Side-chain substitutions in a nanobody designed against ribosomal RNA large subunit methyltransferase E

The starting design is a nanobody (VHH) modelled with all three CDR loops and part of its framework against ribosomal RNA large subunit methyltransferase E from Borreliaceae. The structures and binding effects described here are computed, not measured.

Target sequence: MNDEYSQKAKREGYLARSVYKLIEINEKFSLFSYGNVLDIGASPGSFSQYAYKKLKRGILVAVDINDIGLRHVDNFYFVKGDIFSDDTVFKINTLGPYSLVISDAAPRTTGNRLVDTSNSFNLSMRIIDLSLEVLIKKGNLLVKVFQGGDEIQIFKKFEKYFKFVKKIRPKAVRKNSFEIYFLGKSFGK

Starting nanobody: QVQLVESGGGVVQPGRSLRLSCAASGFTDDLYLMGWYRQAPGKQRELVASIAIITGIPNYADSVKGRFTISRDNSKNTMYLQMNSLKPEDTAVYYCATLTYVREIGRGVVHWGQGTQVTVSS

Predicted starting complex, target first:
């Protein structure tokens, strides 16, 4: 019934409907500038598809534990790995630094709400910590966060390191989802 | 030419401490990350600790959390690794590493030191 975004994604050649969350945010807040872009948790690849079209003199690096549904093209690099692994982080660093980090990553659900909330928080914090390591000054960060009470710590971390911080719930988010996005613009104030 | 000079390695008994230093010089590009890696005989090189230059935020391997502390002298490009409560498992060659951003190629470049031996034995 409400698969209009999924149908739109198929018509427009995107691998998943999630891309429309990124498109809406970029249209409002202008995320892309010159430099490299990192897509964390990129599989199946819809954020990477859009980001590649928006590159301004840089490379796109995608990282995921799962394979990505995109073919190899110039200025695109895929790192298959776990961002909790030091080897994966080393590869990301050697391809960086980055002017934008984007992430739509979520852990696999267990069905236990307490476990799933904790896993989501740990993943979001890991993504943020990695981003603080690899972003250039004045770079931007967009991270999916699940509401559950712990997101206040995440928001305080954004306020510490970014000049402009915003909580965003895009229209493409499913009605019953607890997901939101935290945007940080201008890293290192 | 980038130069990395490690010092402070040696032979110590378990439970003792060592402090490693890395003096970095010769940068013509922006320094973004400094870190320590180690390689034990027959094993692959692994991260020990790193520090992000812009934020000063450290990152540690799980095996050294709570025992090792990375720090940086803000007045110069010198980084330290304080290694407390040393174990035989910490025996390795320790390498200083830096990441610089090279505008001409638009990416990071990693530089390695020659390494310093740390041996922990009873």
């Amino acid at each position: 019934m409400n698969d209009e975004y999924s149908q739109k994604a198929k018509r427009e050649g995107y691998l998943a409907r999630s891309v429309y969350k990124l498109i809406e945010i970029n249209e409002k807040f202008s995320l892309f500038s010159y430099g490299n872009v990192l897509d964390i948790g990129a599989s199946p690849g819809s954020f990477s598809q859009y980001a590649y079209k928006k590159l301004k003199r840089g490379i796109l690096v995608a990282v995921d534990i799962n394979d990505i549904g995109l073919r190899h093209v110039d200025n695109f690099y895929f790192v298959k790995g776990d961002i909790f692994s030091d080897d994966t982080v080393f590869k990301i660093n050697t391809l960086g630094p980055y002017s934008l980090v984007i992430s739509d990553a979520a852990p696999r659900t267990t069905g236990n709400r307490l476990v799933d909330t904790s896993n989501s928080f740990n993943l979001s914090m890991r993504i943020i910590d990695l981003s603080l390591e690899v972003l250039i000054k004045k770079g931007n960060l967009l991270v999916k966060v699940f509401q559950g009470g712990d997101e206040i710590q995440i928001f305080k971390k954004f306020e510490k390191y970014f000049k402009f911080v915003k909580k965003i719930r895009p229209k493409a988010v499913r009605k019953n989802s607890f997901e939101i996005y935290f945007l940080g613009k201008s890293f290192g104030k | 030419q980038v130069q990395l000079v490690e010092s402070g390695g040696g032979v110590v008994q378990p439970g003792r401490s060592l402090r490693l230093s890395c003096a970095a010089s010769g940068f013509t590009d922006d320094l973004y990350l400094m870190g320590w890696y180690r390689q034990a005989p027959g094993k692959q090189r692994e991260l020990v600790a790193s520090i992000a230059i812009i934020t000063g935020i450290p990152n540690y391997a799980d095996s050294v959390k709570g025992r090792f502390t990375i720090s940086r002298d803000n007045s110069k490009n010198t980084m330290y690794l304080q290694m407390n409560s040393l174990k035989p498992e910490d025996t390795a060659v320790y390498y200083c590493a830096t990441l610089t951003y090279v505008r001409e190629i638009g990416r990071g470049v990693v530089h390695w030191g020659q390494g310093t031996q740390v041996t922990v034995s009873s």

Residues are numbered sequentially along each chain, without an antibody scheme. In CDR1, Y32 rests on target P97 and L33 on target E133. In CDR2, I54, T55 and I57 cover an aromatic patch formed by target Y161 and F187. CDR3 sets L99, Y101 and V110 against target N93, P97 and T94 respectively, while the backbones of G106 and G108 hydrogen-bond to target N36 and G96. From the framework, Y37 and W112 meet target F90, and L47 meets target D86.

1. The first round makes I57M in CDR2, where the isoleucine lies against target Y161. Predicted binding is essentially unchanged, and the starting design stays. Methionine only grazes target D129, L132, K157 and Y161, so its longer, more flexible chain seems to add reach without a closer fit.

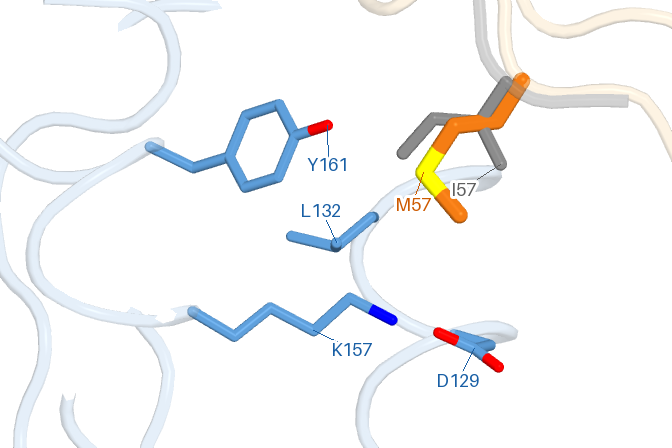
Binder I57M beside target D129, L132, K157 and Y161, with the old side chain gray, the new one orange and target residues blue. Each close-up shows one of several predicted models, with close polar atoms joined by dashes; the discussion ignores those that don't recur across predictions.

2. T100E places a negative charge at a CDR3 position with no steady hold on the target. The variant scores above the starting design and is carried forward. The glutamate also finds no lasting partner, although binder R107 now meets target I59. Any benefit is probably indirect, perhaps through the shape of the loop.

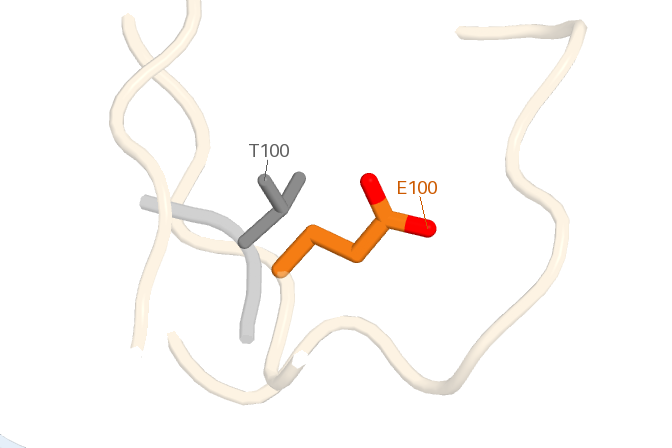
Binder T100E, with no target residue near enough to be drawn.

3. L99R replaces the CDR3 leucine lying against target N93. Predicted binding is improved, and the substitution is kept. Arginine preserves the packing and adds a hydrogen bond to the N93 backbone, while binder Y32 loses its own bond to that backbone and binder R107 leaves target I59. A long chain with a polar tip plausibly suits this polar site better than leucine does.

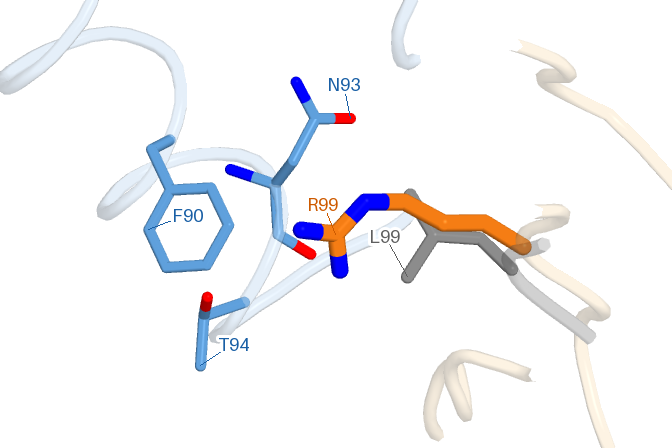
Binder L99R with target F90, N93 and T94.

4. T55V exchanges a hydroxyl for a methyl group in a CDR2 residue touching target Y161 and F187. It scores below the best design so far, so threonine stays. Valine has the same partners, and binder A52 gains contact with target E133. The hydroxyl may be useful in this setting, but the contacts do not explain the loss.

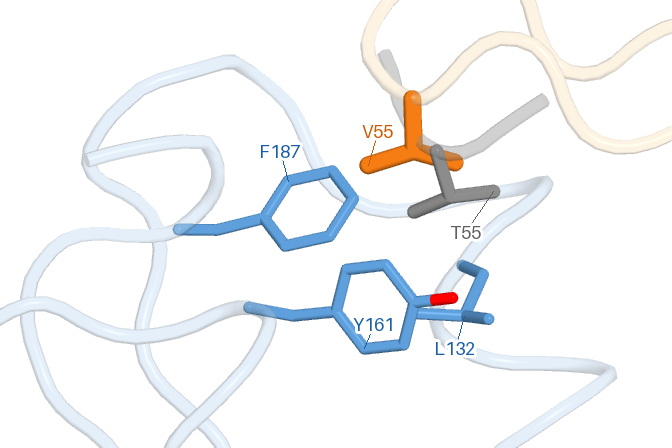
Binder T55V beside target L132, Y161 and F187.

5. V102N, R103P and I105T alter CDR3 residues that have no regular target partner. Predicted binding is about the same, and the set is not adopted. The new residues also stay clear of the target. Elsewhere, a new hydrogen bond from binder S50 to target E133 may offset the contacts lost by binder L47 and I57 with target D86 and Y161.

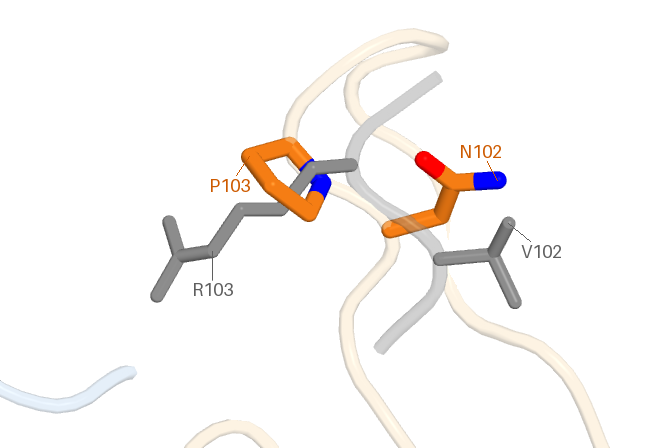
Binder R103P and V102N, with no target residue within drawing range.

6. L31V in CDR1 is combined with R103P and G106L in CDR3. Of the old residues, only G106 reaches the target, by now just brushing N36. The combination improves predicted binding and becomes the best design so far. L106 lies against target G35 and R57, with its backbone hydrogen-bonded to N36, whereas V31 and P103 make no steady contact. Binder I54 gains target G188, while binder L47 and I57 lose their partners. The added leucine packing is the likeliest explanation, though this round does not isolate it.

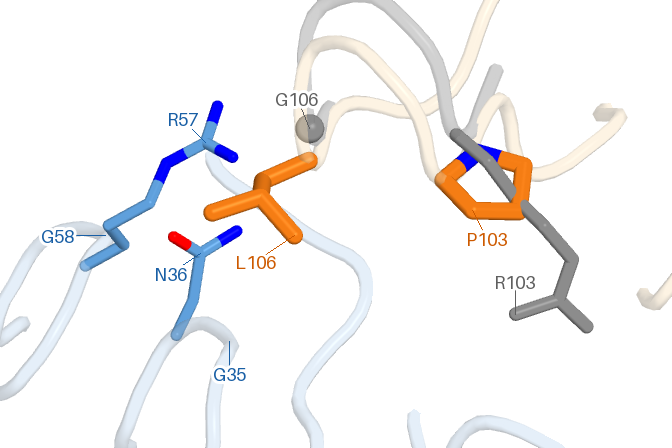
Binder G106L and R103P, shown with target G35, N36, R57 and G58.

7. I53V in CDR2 accompanies I105T and V110P in CDR3, all at positions with no persistent target contact at this stage. This variant scores above the best design so far, and all three are retained. Only T105 reaches the target, skimming R57. Binder L47 regains target D86, and binder I54 leaves target G188. Proline may stiffen CDR3 in a useful shape, but no single substitution can be credited.

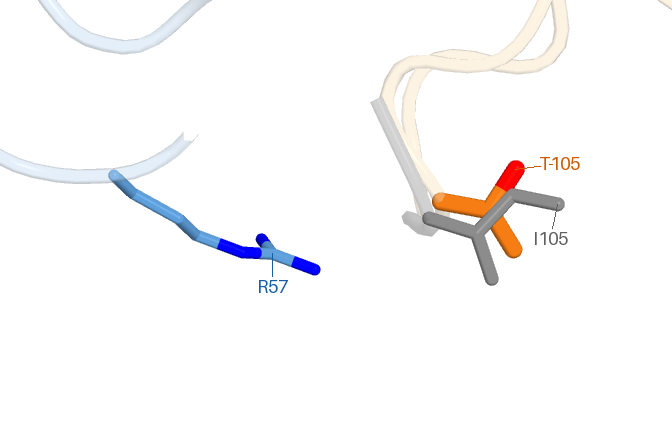
Binder I105T next to target R57.

8. Y32V shortens the CDR1 residue that rests on target P97. Predicted binding is greatly reduced, and tyrosine stays. The variant cannot be placed reliably on the target, so its contacts are unknown. Aromatic rings stack well against proline, and valine is probably too small to supply that surface.

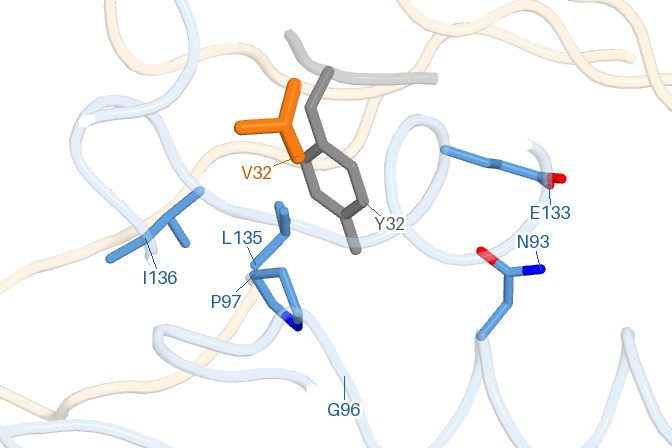
The site of binder Y32V, with target N93, G96, P97, E133, L135 and I136.

9. A52R puts a long, positive side chain in place of the CDR2 alanine touching target E133. There is little change in predicted binding, and alanine is retained. Arginine hydrogen-bonds to the backbones of target L132, E133 and L135 and lies along L132, E133 and F187. Binder I54 gains target G188, while binder T55 loses target L132. The cost of ordering arginine and stripping away its water may cancel the new bonds.

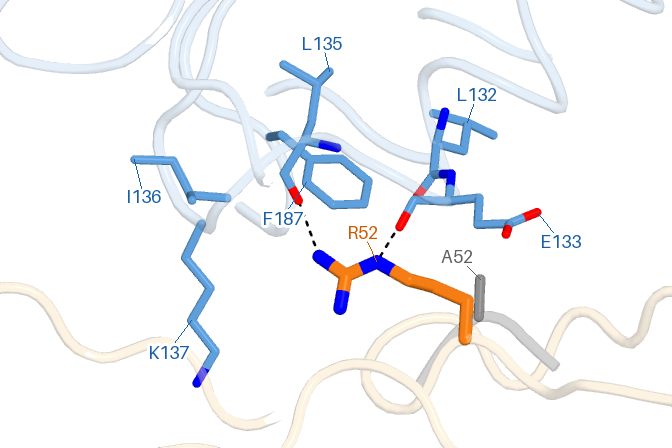
Binder A52R among target L132, E133, L135, I136, K137 and F187.

10. Y32E, S50Y and I57Y change residues that respectively rest on target P97, graze E133 and lie against Y161. The variant scores far below the best design so far and is dropped. E32 still meets P97, Y50 touches and hydrogen-bonds to E133, and Y57 shifts to target K157. Binder I54 and L106 gain contacts, but L33, Y37 and L47 lose target E133, F90 and D86, and binder D62 approaches the like-charged D86. Losing the ring at position 32 would fit round 8, although the new tyrosines may also displace the binder.

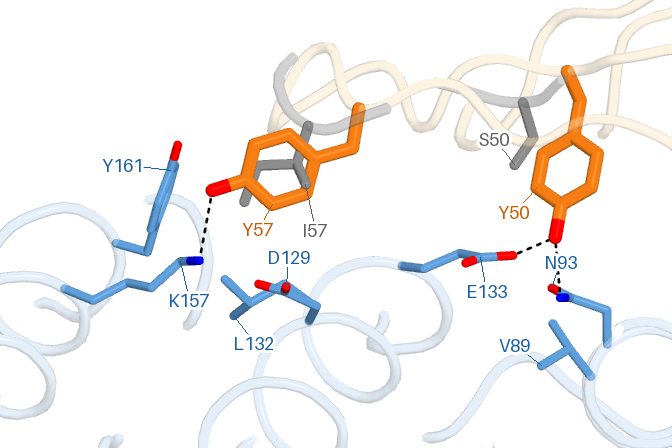
Binder I57Y and S50Y, with target residues including E133, K157 and Y161.

11. This round combines T55I, N59D and L106D. T55 sits against target L132, Y161 and F187, N59 lightly contacts target D86, R126 and E133, and L106 covers target G35 and R57. Predicted binding is sharply reduced, and none is kept. I55 holds the same partners, but D59 brings its negative charge near E133. D106 trades packing against R57 for a salt bridge, and the backbone hydrogen bond to R57 passes from binder E104 to P103. Binder L47 also leaves D86. Charge repulsion and lost packing may both contribute.

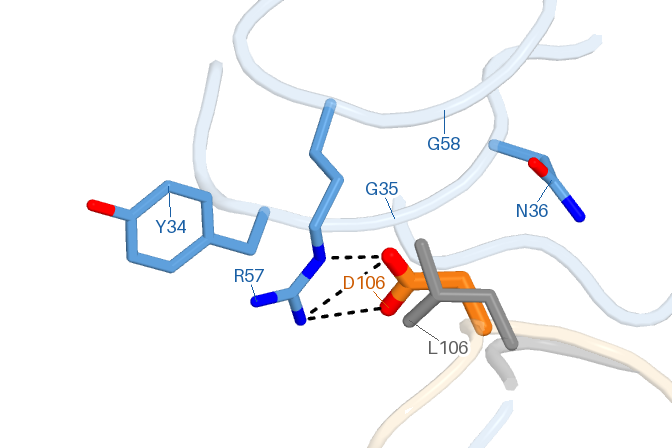
Binder L106D with target Y34, G35, N36, R57 and G58.

12. A52M, R99S and Y101L replace the alanine on target E133, the arginine on target N93 and the tyrosine on target P97 and I136. The result scores far below the best design so far and is discarded. No trustworthy arrangement of the complex emerges. Shrinking two CDR3 contact residues may remove important support, but the methionine could also be responsible.

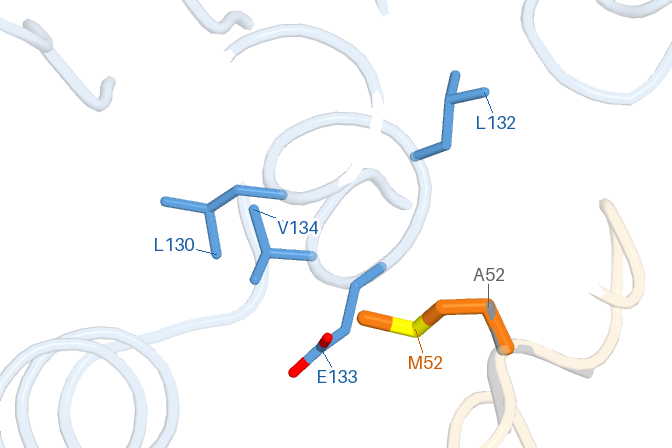
Binder A52M laid onto the earlier design's pose, with target L130, L132, E133 and V134.

13. E104L replaces a CDR3 glutamate whose backbone hydrogen-bonds to target R57. Predicted binding is strongly reduced, so glutamate stays. The backbone bond survives, and binder L47 loses target D86, which hardly explains so large an effect. Glutamate may offer longer-range attraction to R57 or favor a useful loop conformation.

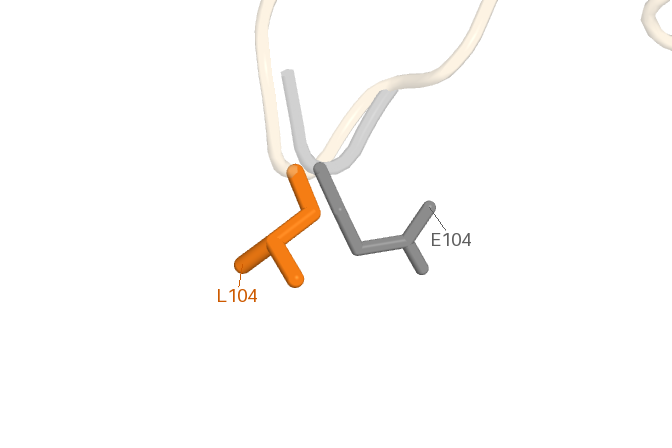
Binder E104L, with no target residue close enough to appear.

14. T55V, I57V and N59D alter CDR2, where T55 touches target L132, Y161 and F187, I57 touches Y161, and N59 skims target D86, R126 and E133. Predicted binding is roughly unchanged, and the best design so far stands. V55 keeps its partners, V57 adds L132, and D59 sits near the like-charged E133. Binder S50, A52 and I54 gain contacts with target E133, L132 and I136, while framework Y37 and L47 lose theirs. Since T55V alone was unfavorable in an earlier design, the broader CDR2 contact may be compensating.

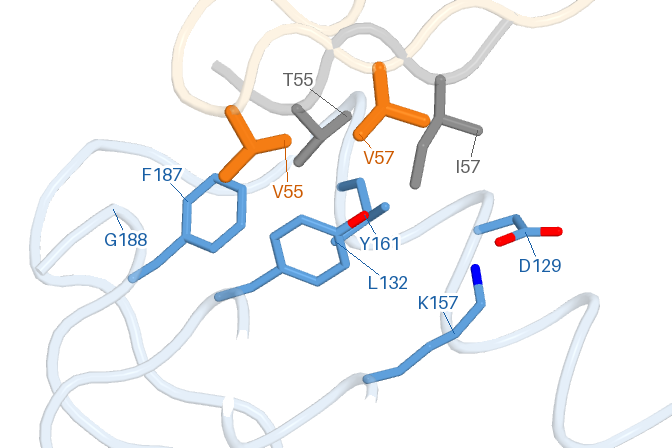
Binder T55V and I57V, with target residues including L132, Y161 and F187.

15. L106D is now made alone, replacing the leucine against target G35 and R57. It scores below the best design so far, and leucine remains. Aspartate keeps the G35 contact and the backbone bond to target N36, and forms a salt bridge with R57. However, the packing against R57 is lost, as is the bond from binder E104. A salt bridge appears to be a poor exchange for these. The drop is smaller than in round 11, suggesting that the other substitutions there added to the loss.

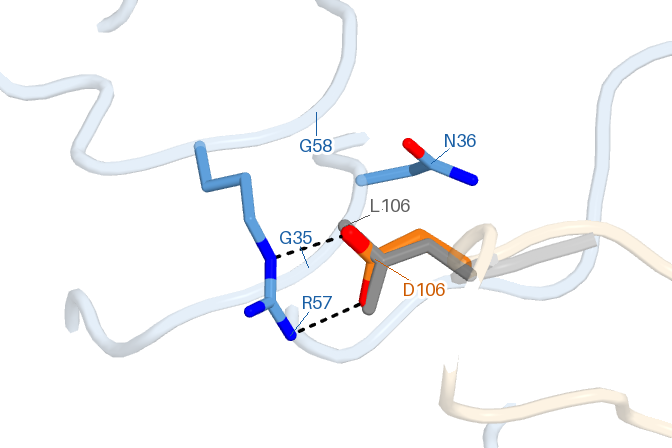
Binder L106D beside target G35, N36, R57 and G58.

16. I54H replaces the CDR2 isoleucine lying against target K137 and F187. Predicted binding stays about level, and the substitution is not taken up. Histidine meets the same residues, so this position seems to tolerate a polar ring as well as an aliphatic chain.

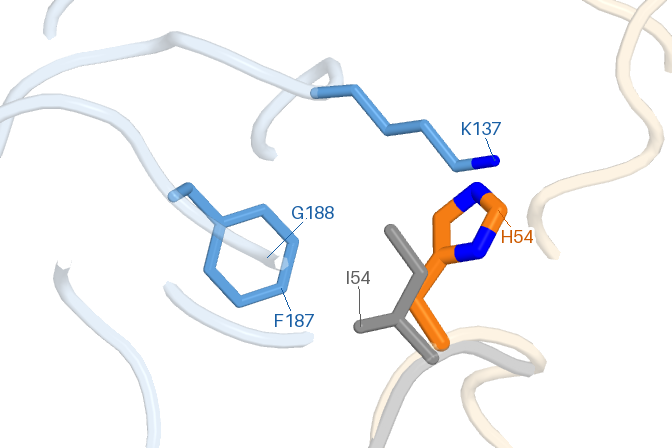
Binder I54H with target K137, F187 and G188.

17. R99K, Y101M and R107M change CDR3, where R99 contacts target N93, Y101 covers target P97 and I136, and R107 brushes target G96 and P97. Predicted binding is greatly reduced, and the set is rejected. K99 hydrogen-bonds to the N93 backbone but loses the packing, while both methionines keep their predecessors' partners. Binder S50 and D62 gain hydrogen bonds to target E133 and D86, and binder L47 leaves D86. As in round 12, losing R99 or Y101 may be costly, but their effects are not separated from each other or from the third substitution.

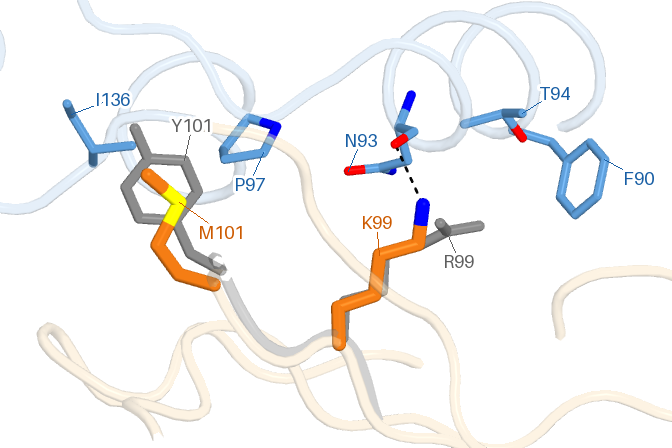
Binder R99K and Y101M with target F90, N93, T94, P97 and I136.

The best design overall comes from round 7 and carries L31V, I53V, L99R, T100E, R103P, I105T, G106L and V110P. It scores far above the starting design, and its interface is predicted with confidence.

Final nanobody: QVQLVESGGGVVQPGRSLRLSCAASGFTDDVYLMGWYRQAPGKQRELVASIAVITGIPNYADSVKGRFTISRDNSKNTMYLQMNSLKPEDTAVYYCATREYVPETLRGVPHWGQGTQVTVSS

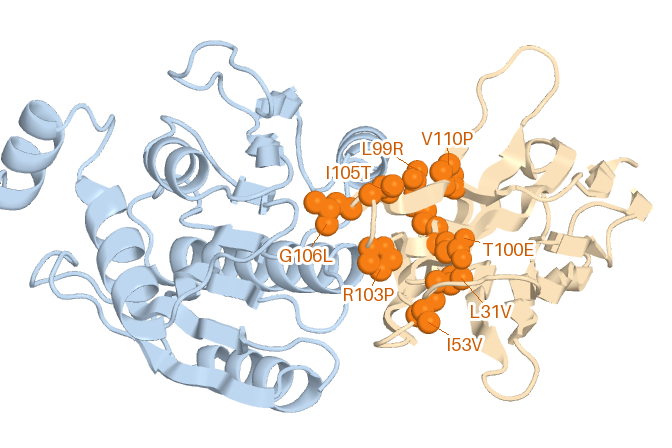
The final complex, with the target pale blue, the binder pale orange and side chains that differ from the start as orange spheres.

Against this target, the predictions favor a binder with tyrosines at positions 32 and 101 on target P97, arginine at 99 on target N93, and leucine at 106 on target G35 and R57. Single substitutions support the choices at 32, 99 and 106, whereas the case for Y101 rests on combinations. Glutamate is favored at binder positions 100 and 104 for reasons the contacts leave open, and CDR3 backbone bonds to target N36, R57 and G96 complete this side of the interface.

On the patch formed by target L132, Y161 and F187, the predictions favor threonine at binder position 55 and allow more freedom at 52, 54 and 57. Binder L33, Y37 and L47 extend the contact to target E133, F90 and D86. The predictions argue against shrinking Y32, placing leucine at 104 or aspartate at 106, and replacing R99 and Y101 together. Extra hydrogen bonds or salt bridges do not reliably improve predicted binding, especially when they come at the expense of existing packing.